# Side-chain swaps in a minibinder against a Nostocales DUF4262 protein

The target is a DUF4262 domain-containing protein from Nostocales.

Target sequence: MKDYVALLNDILKNVEGEPGWKVMGIAGDKENPGFAYTIGLYHNYKHPEIILFGLPIETALTLLNDVGDRVKGGEVIQPNVTYTDLVQKYPVIFKAIPNNDSDTREDLLGIAVRFYGHVSFPVLQFIWTDSKGKFPWESDCEMKTKLCQPLAWTE

Starting minibinder: MKKPEKGDEKLGELERYGKKFTLYLDRDGIWYVLIRDVDADPDDYEAVEFDTMNEAFIYLSDEVFSAR

The two are predicted to dock like this:
């Protein structure tokens, strides 16, 4: 509770100052994978926010801050393009998350919804592979990798 | 109108749009946010009360993030 005011101050400091975004980390539980997401990429750079599921939070924070640095430098992350320079040895693909379920946006991105005042901001999901380079939609992807990455982007 | 009193717990403060917002929990368990213009007389403030912590947090975030 006391931490909530500090969180709001921290978000404002990072989004209105340097680096222009804040990465939120959300711990998982027995029924839900942990995830992380950005707040500010759309506000400052007109770039979709990024969400990432299923990796350890410190790893997710590092990866999303790395993406943020590239966006600040002018890069526009494209959905459905394979990136081989974000995770050593493994490919990454981003998928656009449909903006057609406000309840899901409020559940996953609650503080971003408060920041923007609506649910309509664009979001990409950062999707990573199992140890064999298989994405969750491939039939031979390890089940644990599939299950920790929800299919919010099924289109 | 709600007034800050000795014994009320000050939970934090933030400043935005020339206003200072301070979150309190009073001795009776009432949550309130004190709003004051940073250039105003200290006695010139507003207070908004809430029955629950969650309502106070929603109010604070909406006020702090507004102006988009």
């Amino acid at each position: 509770m006391k931490d909530y005011v500090a969180l709001l101050n921290d978000i404002l400091k990072n989004v209105e100052g340097e680096p222009g975004w804040k990465v939120m980390g959300i711990a998982g539980d027995k029924e839900n994978p942990g995830f992380a997401y950005t707040i500010g990429l759309y506000h400052n750079y007109k770039h979709p926010e990024i969400i990432l599921f299923g990796l350890p939070i410190e790893t997710a924070l590092t990866l999303l801050n790395d993406v943020g640095d590239r966006v600040k430098g002018g890069e526009v992350i494209q959905p459905n393009v394979t990136y081989t320079d974000l995770v050593q040895k493994y490919p990454v693909i981003f998928k656009a998350i449909p903006n057609n379920d406000s309840d899901t946006r409020e559940d996953l991105l609650g503080i971003a919804v408060r920041f923007y005042g609506h649910v309509s901001f664009p979001v990409l999901q950062f999707i990573w592979t199992d140890s064999k380079g298989k994405f969750p939609w491939e039939s031979d992807c390890e089940m644990k990798t599939k299950l920790c990455q929800p299919l919010a982007w099924t289109e | 109108m709600k007034k800050p009193e000795k014994g009320d717990e000050k939970l934090g403060e933030l400043e935005r749009y020339g206003k200072k917002f301070t979150l309190y929990l009073d001795r009776d368990g009432i949550w309130y946010v004190l709003i004051r213009d940073v250039d105003a007389d200290p006695d010139d403030y507003e207070a908004v009360e809430f029955d629950t912590m969650n309502e106070a947090f929603i109010y604070l975030s909406d006020e702090v993030f507004s102006a988009r």

All structures here are computer models, and all effects on binding are predicted from them rather than measured.

## 1. M53->W and I58->Q

The first mutant makes two swaps in the binder's helix, M53->W and I58->Q. The starting design has no reliable pose, so the old residues have no assignable contacts. The mutant ranks worse and is dropped. Its placement is also uncertain, leaving the loss unexplained.

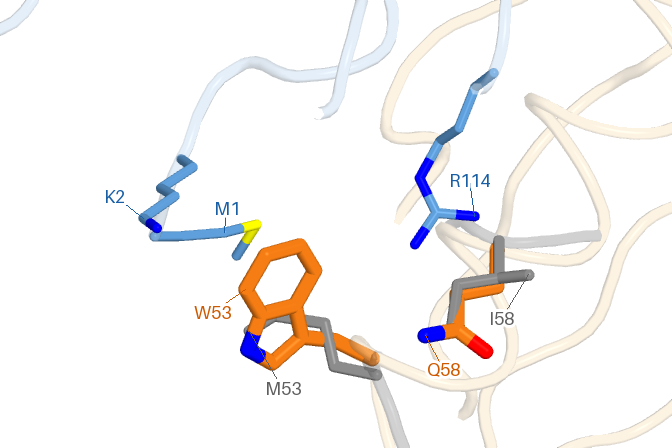
M53->W and I58->Q beside target M1, K2 and R114, with old side chains gray, new ones orange and target residues blue. Only one of the repeated predictions is pictured each time, with dashes for its possible hydrogen bonds; the discussion ignores those that don't recur across predictions.

## 2. E13->F and D62->Q

E13->F in the first strand and D62->Q in the helix remove two acids with no established partners. Predicted binding is weaker than at the start, and no dependable pose emerges to show why.

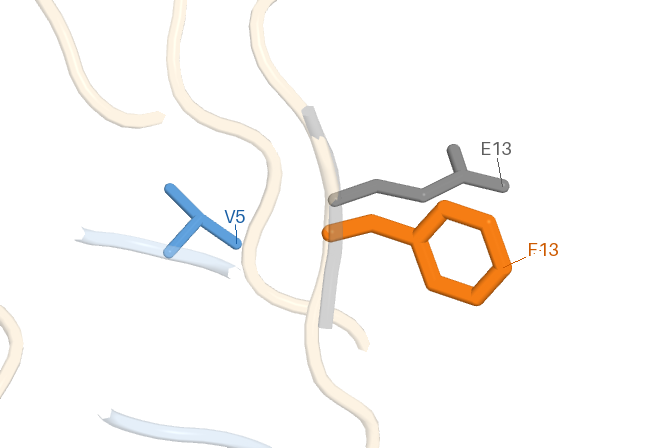
E13->F with target V5.

## 3. L23->M and I58->T

L23->M makes a second-strand side chain more flexible, while I58->T adds a hydroxyl to the helix. The pair is predicted to be harmless but brings no gain. Docking remains unresolved, and the starting design stays the current lead.

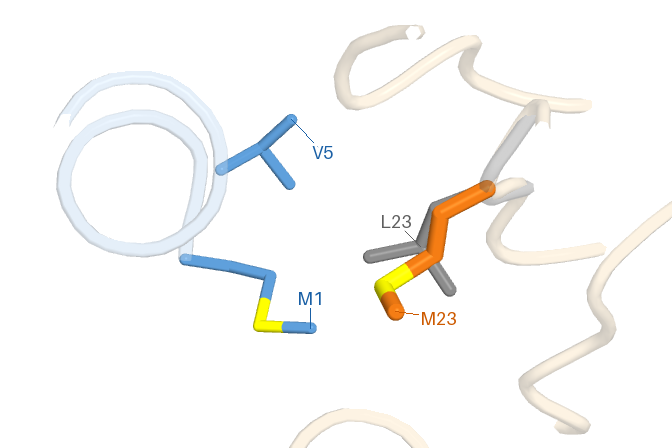
L23->M near target M1 and V5.

## 4. G12->E and F65->Q

G12->E adds an acid to the first strand, and F65->Q replaces a ring on the helix with an amide. This mutant is a poorer predicted binder, again without trustworthy contacts.

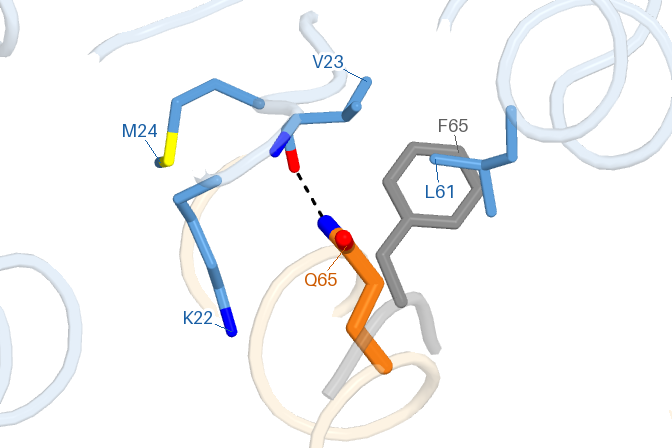
F65->Q with target K22, V23, M24 and L61, the old binder superimposed on the new pose.

## 5. L11->I and F65->P

The first-strand swap L11->I accompanies F65->P in the helix. Together they are predicted to be harmful. Proline may disturb the helix, but there is no settled pose to interpret.

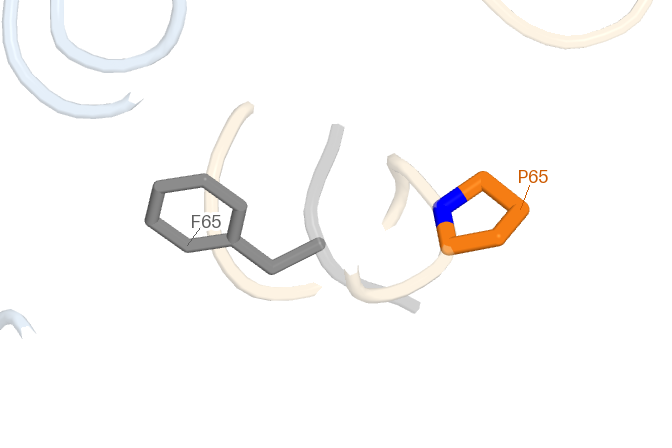
F65->P, with the old binder superimposed on the new pose and no target residue close enough to draw.

## 6. L14->I and M53->Q

L14->I moves a side-chain branch closer to the first strand's backbone, and M53->Q makes a helix position polar. Neither old residue has defined contacts. Predicted binding is far stronger, and this mutant becomes the current lead.

The binder now has a well-defined pose, with I14 against target V5, L8 and N9, and Q53 against target M1. Isoleucine favors strands and may fit this largely nonpolar helix face well, although the gain belongs to the pair of swaps.

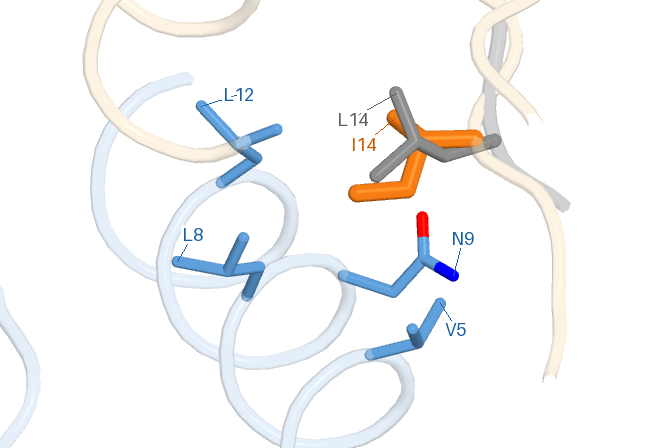
L14->I among target V5, L8, N9 and L12.

## 7. I14->A and R68->I

I14->A trims the side chain resting on target V5, L8 and N9. R68->I replaces the binder's last residue, which lies against target F115 and hydrogen-bonds to its backbone. The mutant ranks worse than the current lead. A14 only grazes target V5 and N9, and I68 finds no lasting partner, so either loss could be responsible.

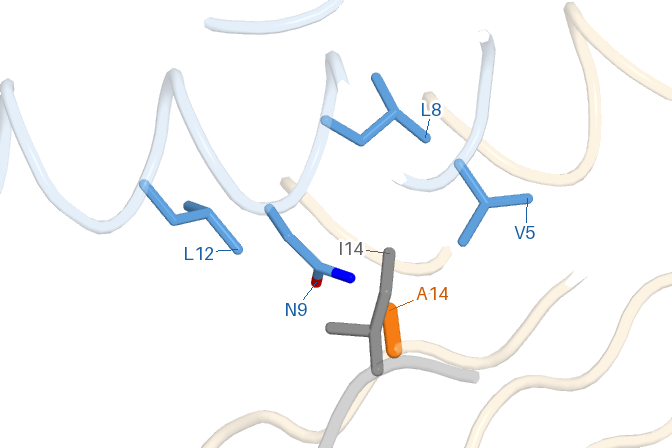
I14->A facing target V5, L8, N9 and L12.

## 8. E13->D and R16->L

E13->D and R16->L alter the first strand, where E13 makes a backbone hydrogen bond to target N9, and R16 touches target L12 and forms a salt bridge with target E16. The mutant is predicted to bind more weakly. D13 keeps the bond but L16 disengages, suggesting that the arginine's charge and reach matter.

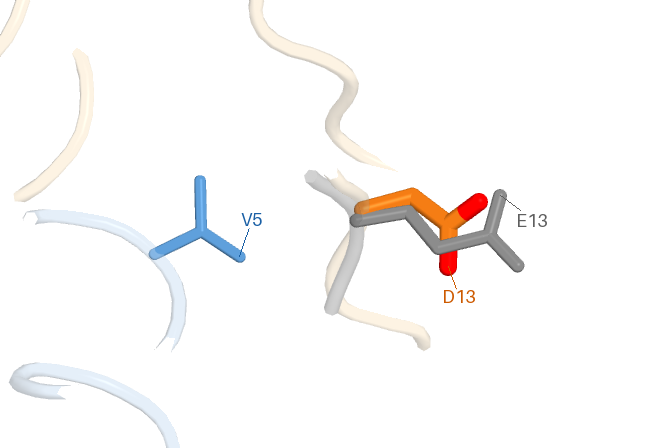
E13->D beside target V5.

## 9. I14->L and I58->T

I14->L restores leucine opposite target V5, L8 and N9, while I58->T changes a helix residue leaning on target R114. Predicted binding is weaker. Both positions keep their partners, and T58 even adds a hydrogen bond to target R114, so the contacts do not explain the decline.

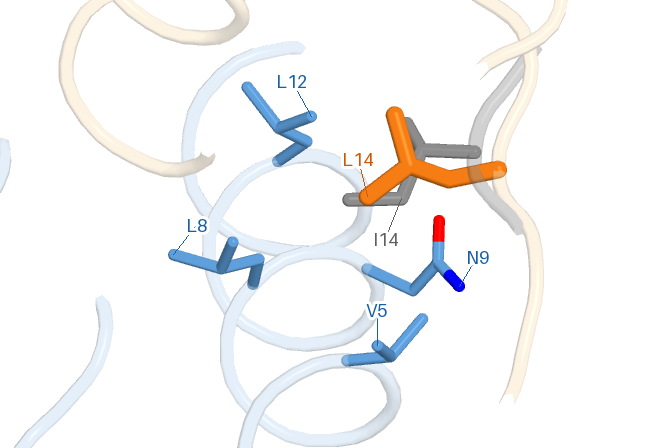
I14->L with target V5, L8, N9 and L12.

## 10. F57->S

F57->S removes a ring on the helix that meets target Y4. The mutant ranks about level with the current lead, which is retained. Serine still touches that tyrosine, so the ring appears dispensable in this background.

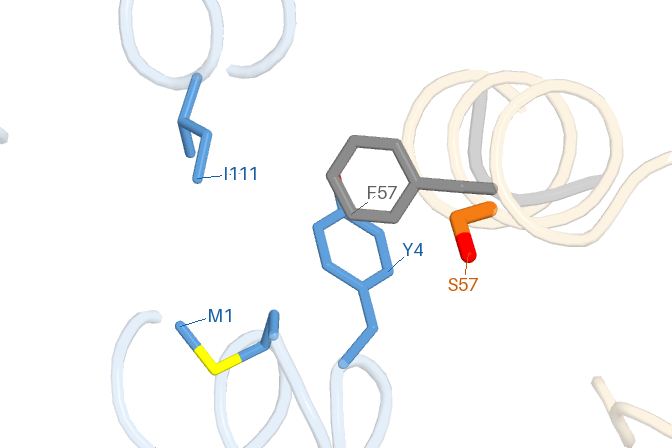
F57->S near target M1, Y4 and I111.

## 11. E9->K and I14->L

E9->K reverses a first-strand charge with no stable partner, and I14->L again alters the contact with target V5, L8 and N9. The result is a poorer predicted binder. L14 loses target N9 and binder F65 loses target I111, although Q53 gains a hydrogen bond to the backbone of target K2. Looser packing may be the cause, but so may the charge reversal.

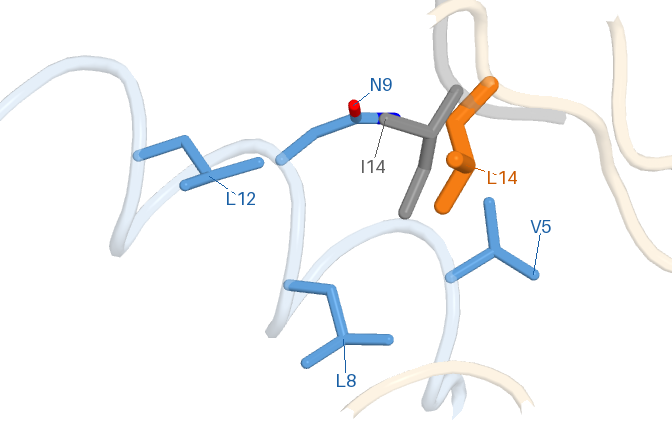
I14->L opposite target V5, L8, N9 and L12.

## 12. G12->H and Y17->L

G12->H enlarges a strand residue that just brushes target V5, and Y17->L removes a loop tyrosine hydrogen-bonded to target E16. The mutant ranks far worse and can no longer be placed reliably. Crowding by histidine, loss of the hydrogen bond, or both could account for this.

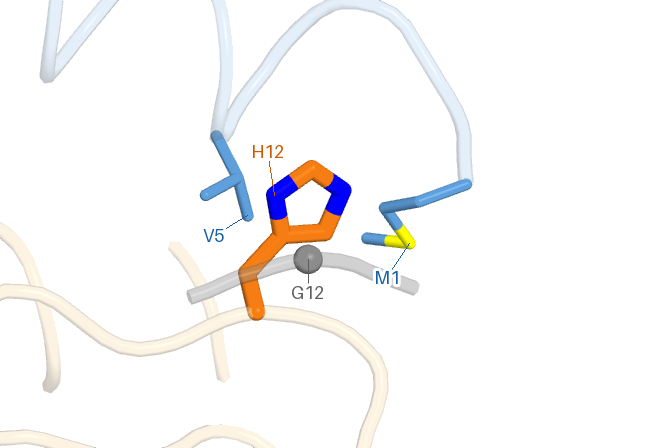
G12->H next to target M1 and V5.

## 13. L60->E and F65->V

L60->E and F65->V change two hydrophobic helix residues. L60 contacts target L8, while F65 spans target L8, I11, L12, I111, R114 and F115. Predicted binding is far weaker, and the pose becomes uncertain. A carboxylate probably suits this greasy surface poorly, and valine may be too small to replace the ring.

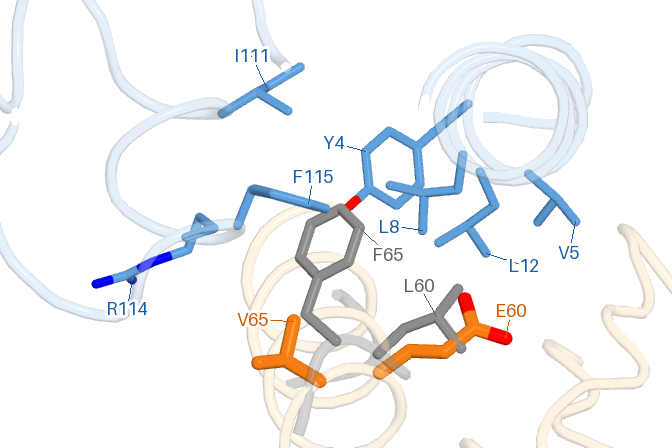
F65->V and L60->E, overlaid on the earlier design's pose, with target Y4, V5, L8, L12, I111, R114 and F115.

## 14. G12->E and I14->L

G12->E replaces the glycine skimming target V5, and I14->L replaces the isoleucine covering target V5, L8 and N9. The combination is predicted to be harmful and leaves no dependable pose. Every return to leucine has ranked worse, which suggests a preference for isoleucine, though each came with another swap.

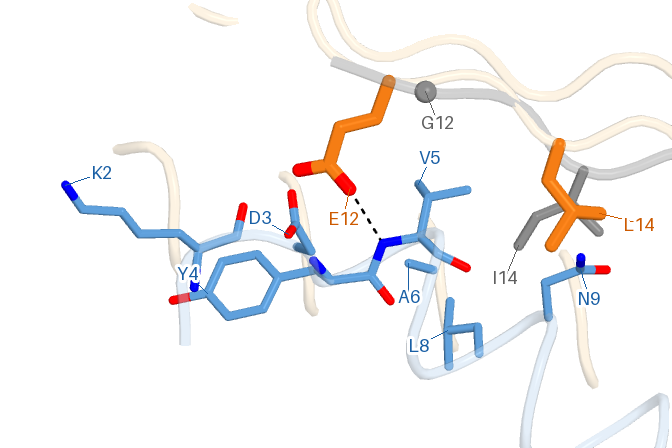
I14->L and G12->E with target residues including V5, L8 and N9.

## 15. W31->F

W31->F shrinks a third-strand aromatic that touches target M1. The swap is predicted to be helpful and enters the current lead. F31 has no persistent target contact; elsewhere, binder Y17 settles against target E16 and binder F65 loses target I111. The benefit may be indirect, with the smaller ring letting the binder sit differently.

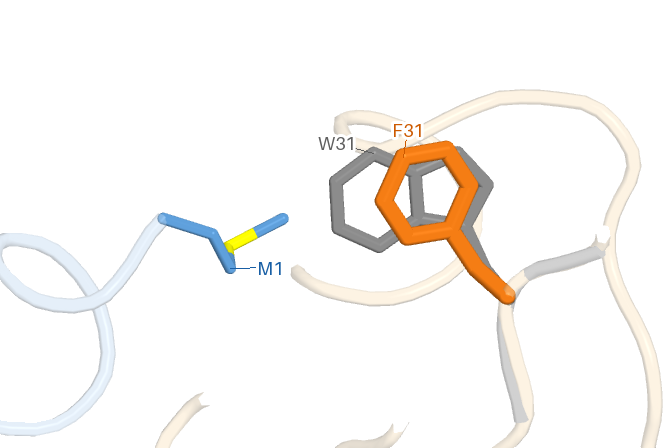
W31->F beside target M1.

## 16. L23->M and N54->D

L23->M alters a second-strand contact with target V5, and N54->D puts an acid at a helix position with no steady partner. The mutant is predicted to bind more tightly, and both swaps are carried forward.

D54 hydrogen-bonds to target Y4, whereas M23 scarcely reaches target V5. Binder F31 now meets target M1, and Q53 bonds to the backbone of target K2. Aspartate is a good acceptor for a tyrosine hydroxyl, which offers a plausible reason, but neither swap is tested alone.

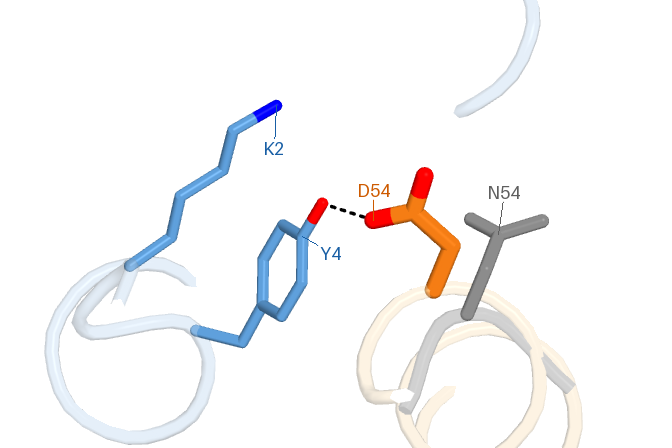
N54->D with target K2 and Y4.

## 17. E9->I

E9->I makes a first-strand position hydrophobic where glutamate has no regular target contact. This mutant ranks worse. I9 is equally unengaged, and binder F65 regains target I111, so the contacts offer no clear cause.

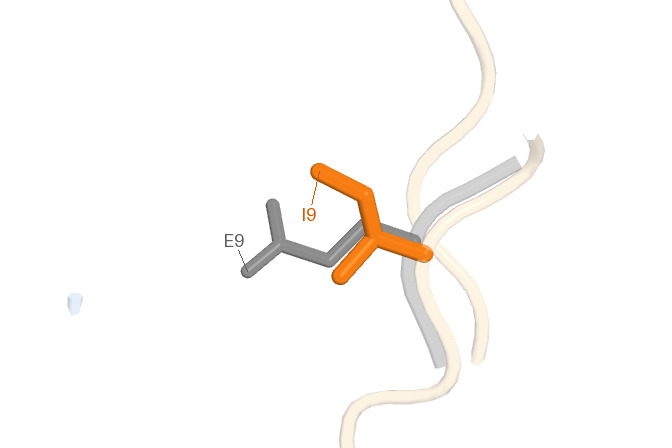
E9->I, with no target residue near enough to show.

## 18. Q53->N and R68->S

Q53->N shortens the helix residue that touches target M1 and Y4 and bonds to the backbone of target K2. R68->S removes the arginine holding target F115. Predicted binding is weaker. N53 preserves its contacts, but S68 makes no lasting ones, and binder Y17 loses both its hydrogen bond and its packing with target E16. These losses may underlie the decline.

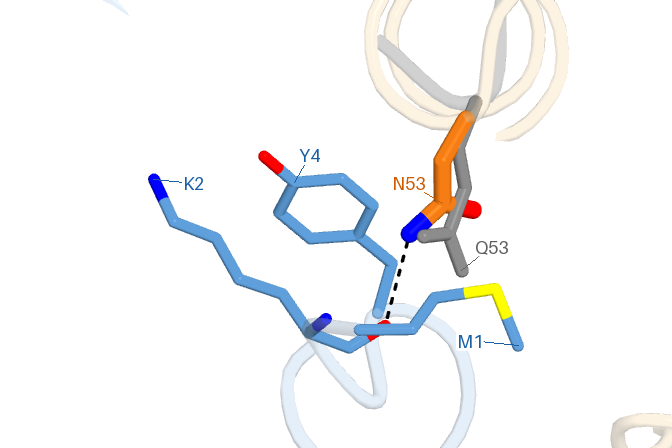
Q53->N among target M1, K2 and Y4.

## What the predictions favor

The best design is mutant 16, which carries L14->I, L23->M, W31->F, M53->Q and N54->D. It ranks far better than the start and has a confidently modelled interface.

Final sequence: MKKPEKGDEKLGEIERYGKKFTMYLDRDGIFYVLIRDVDADPDDYEAVEFDTQDEAFIYLSDEVFSAR

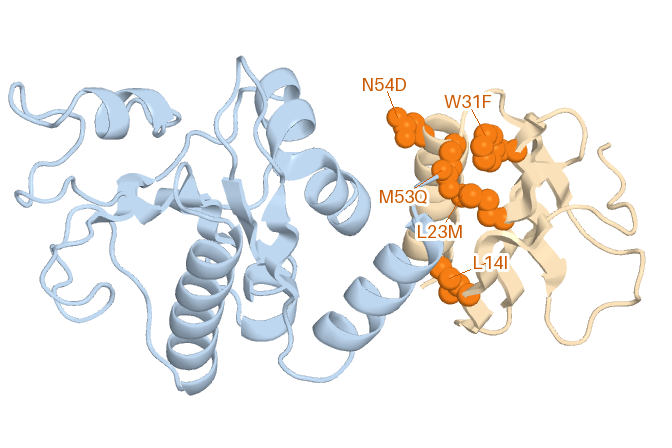
The final complex, with the target pale blue, the binder pale orange and side chains that differ from the start as orange spheres.

The predictions favor a hydrophobic center over target V5, L8, L12 and F115. The binder supplies it with a β-branched isoleucine at 14, leucine at 60 and an aromatic ring at 65. Binder F57 also lies on this surface, though serine was tolerated there in an earlier lead.

Around that center, the favored design offers matched polar groups. Binder Q53 and D54 hydrogen-bond to the target's K2 backbone and Y4, respectively, and binder R16 and Y17 engage target E16. Binder D62 forms a salt bridge with target R114, and binder R68 reaches the backbone of target F115. At binder position 31, phenylalanine is preferred to tryptophan, the only gain traced to a single swap.

The models argue against isoleucine at binder position 9. On the less direct evidence of paired swaps, they also disfavor enlarging the binder's G12, putting alanine or leucine at 14, charging 60, shrinking 65, or giving up the long polar side chains at 16, 17 and 68.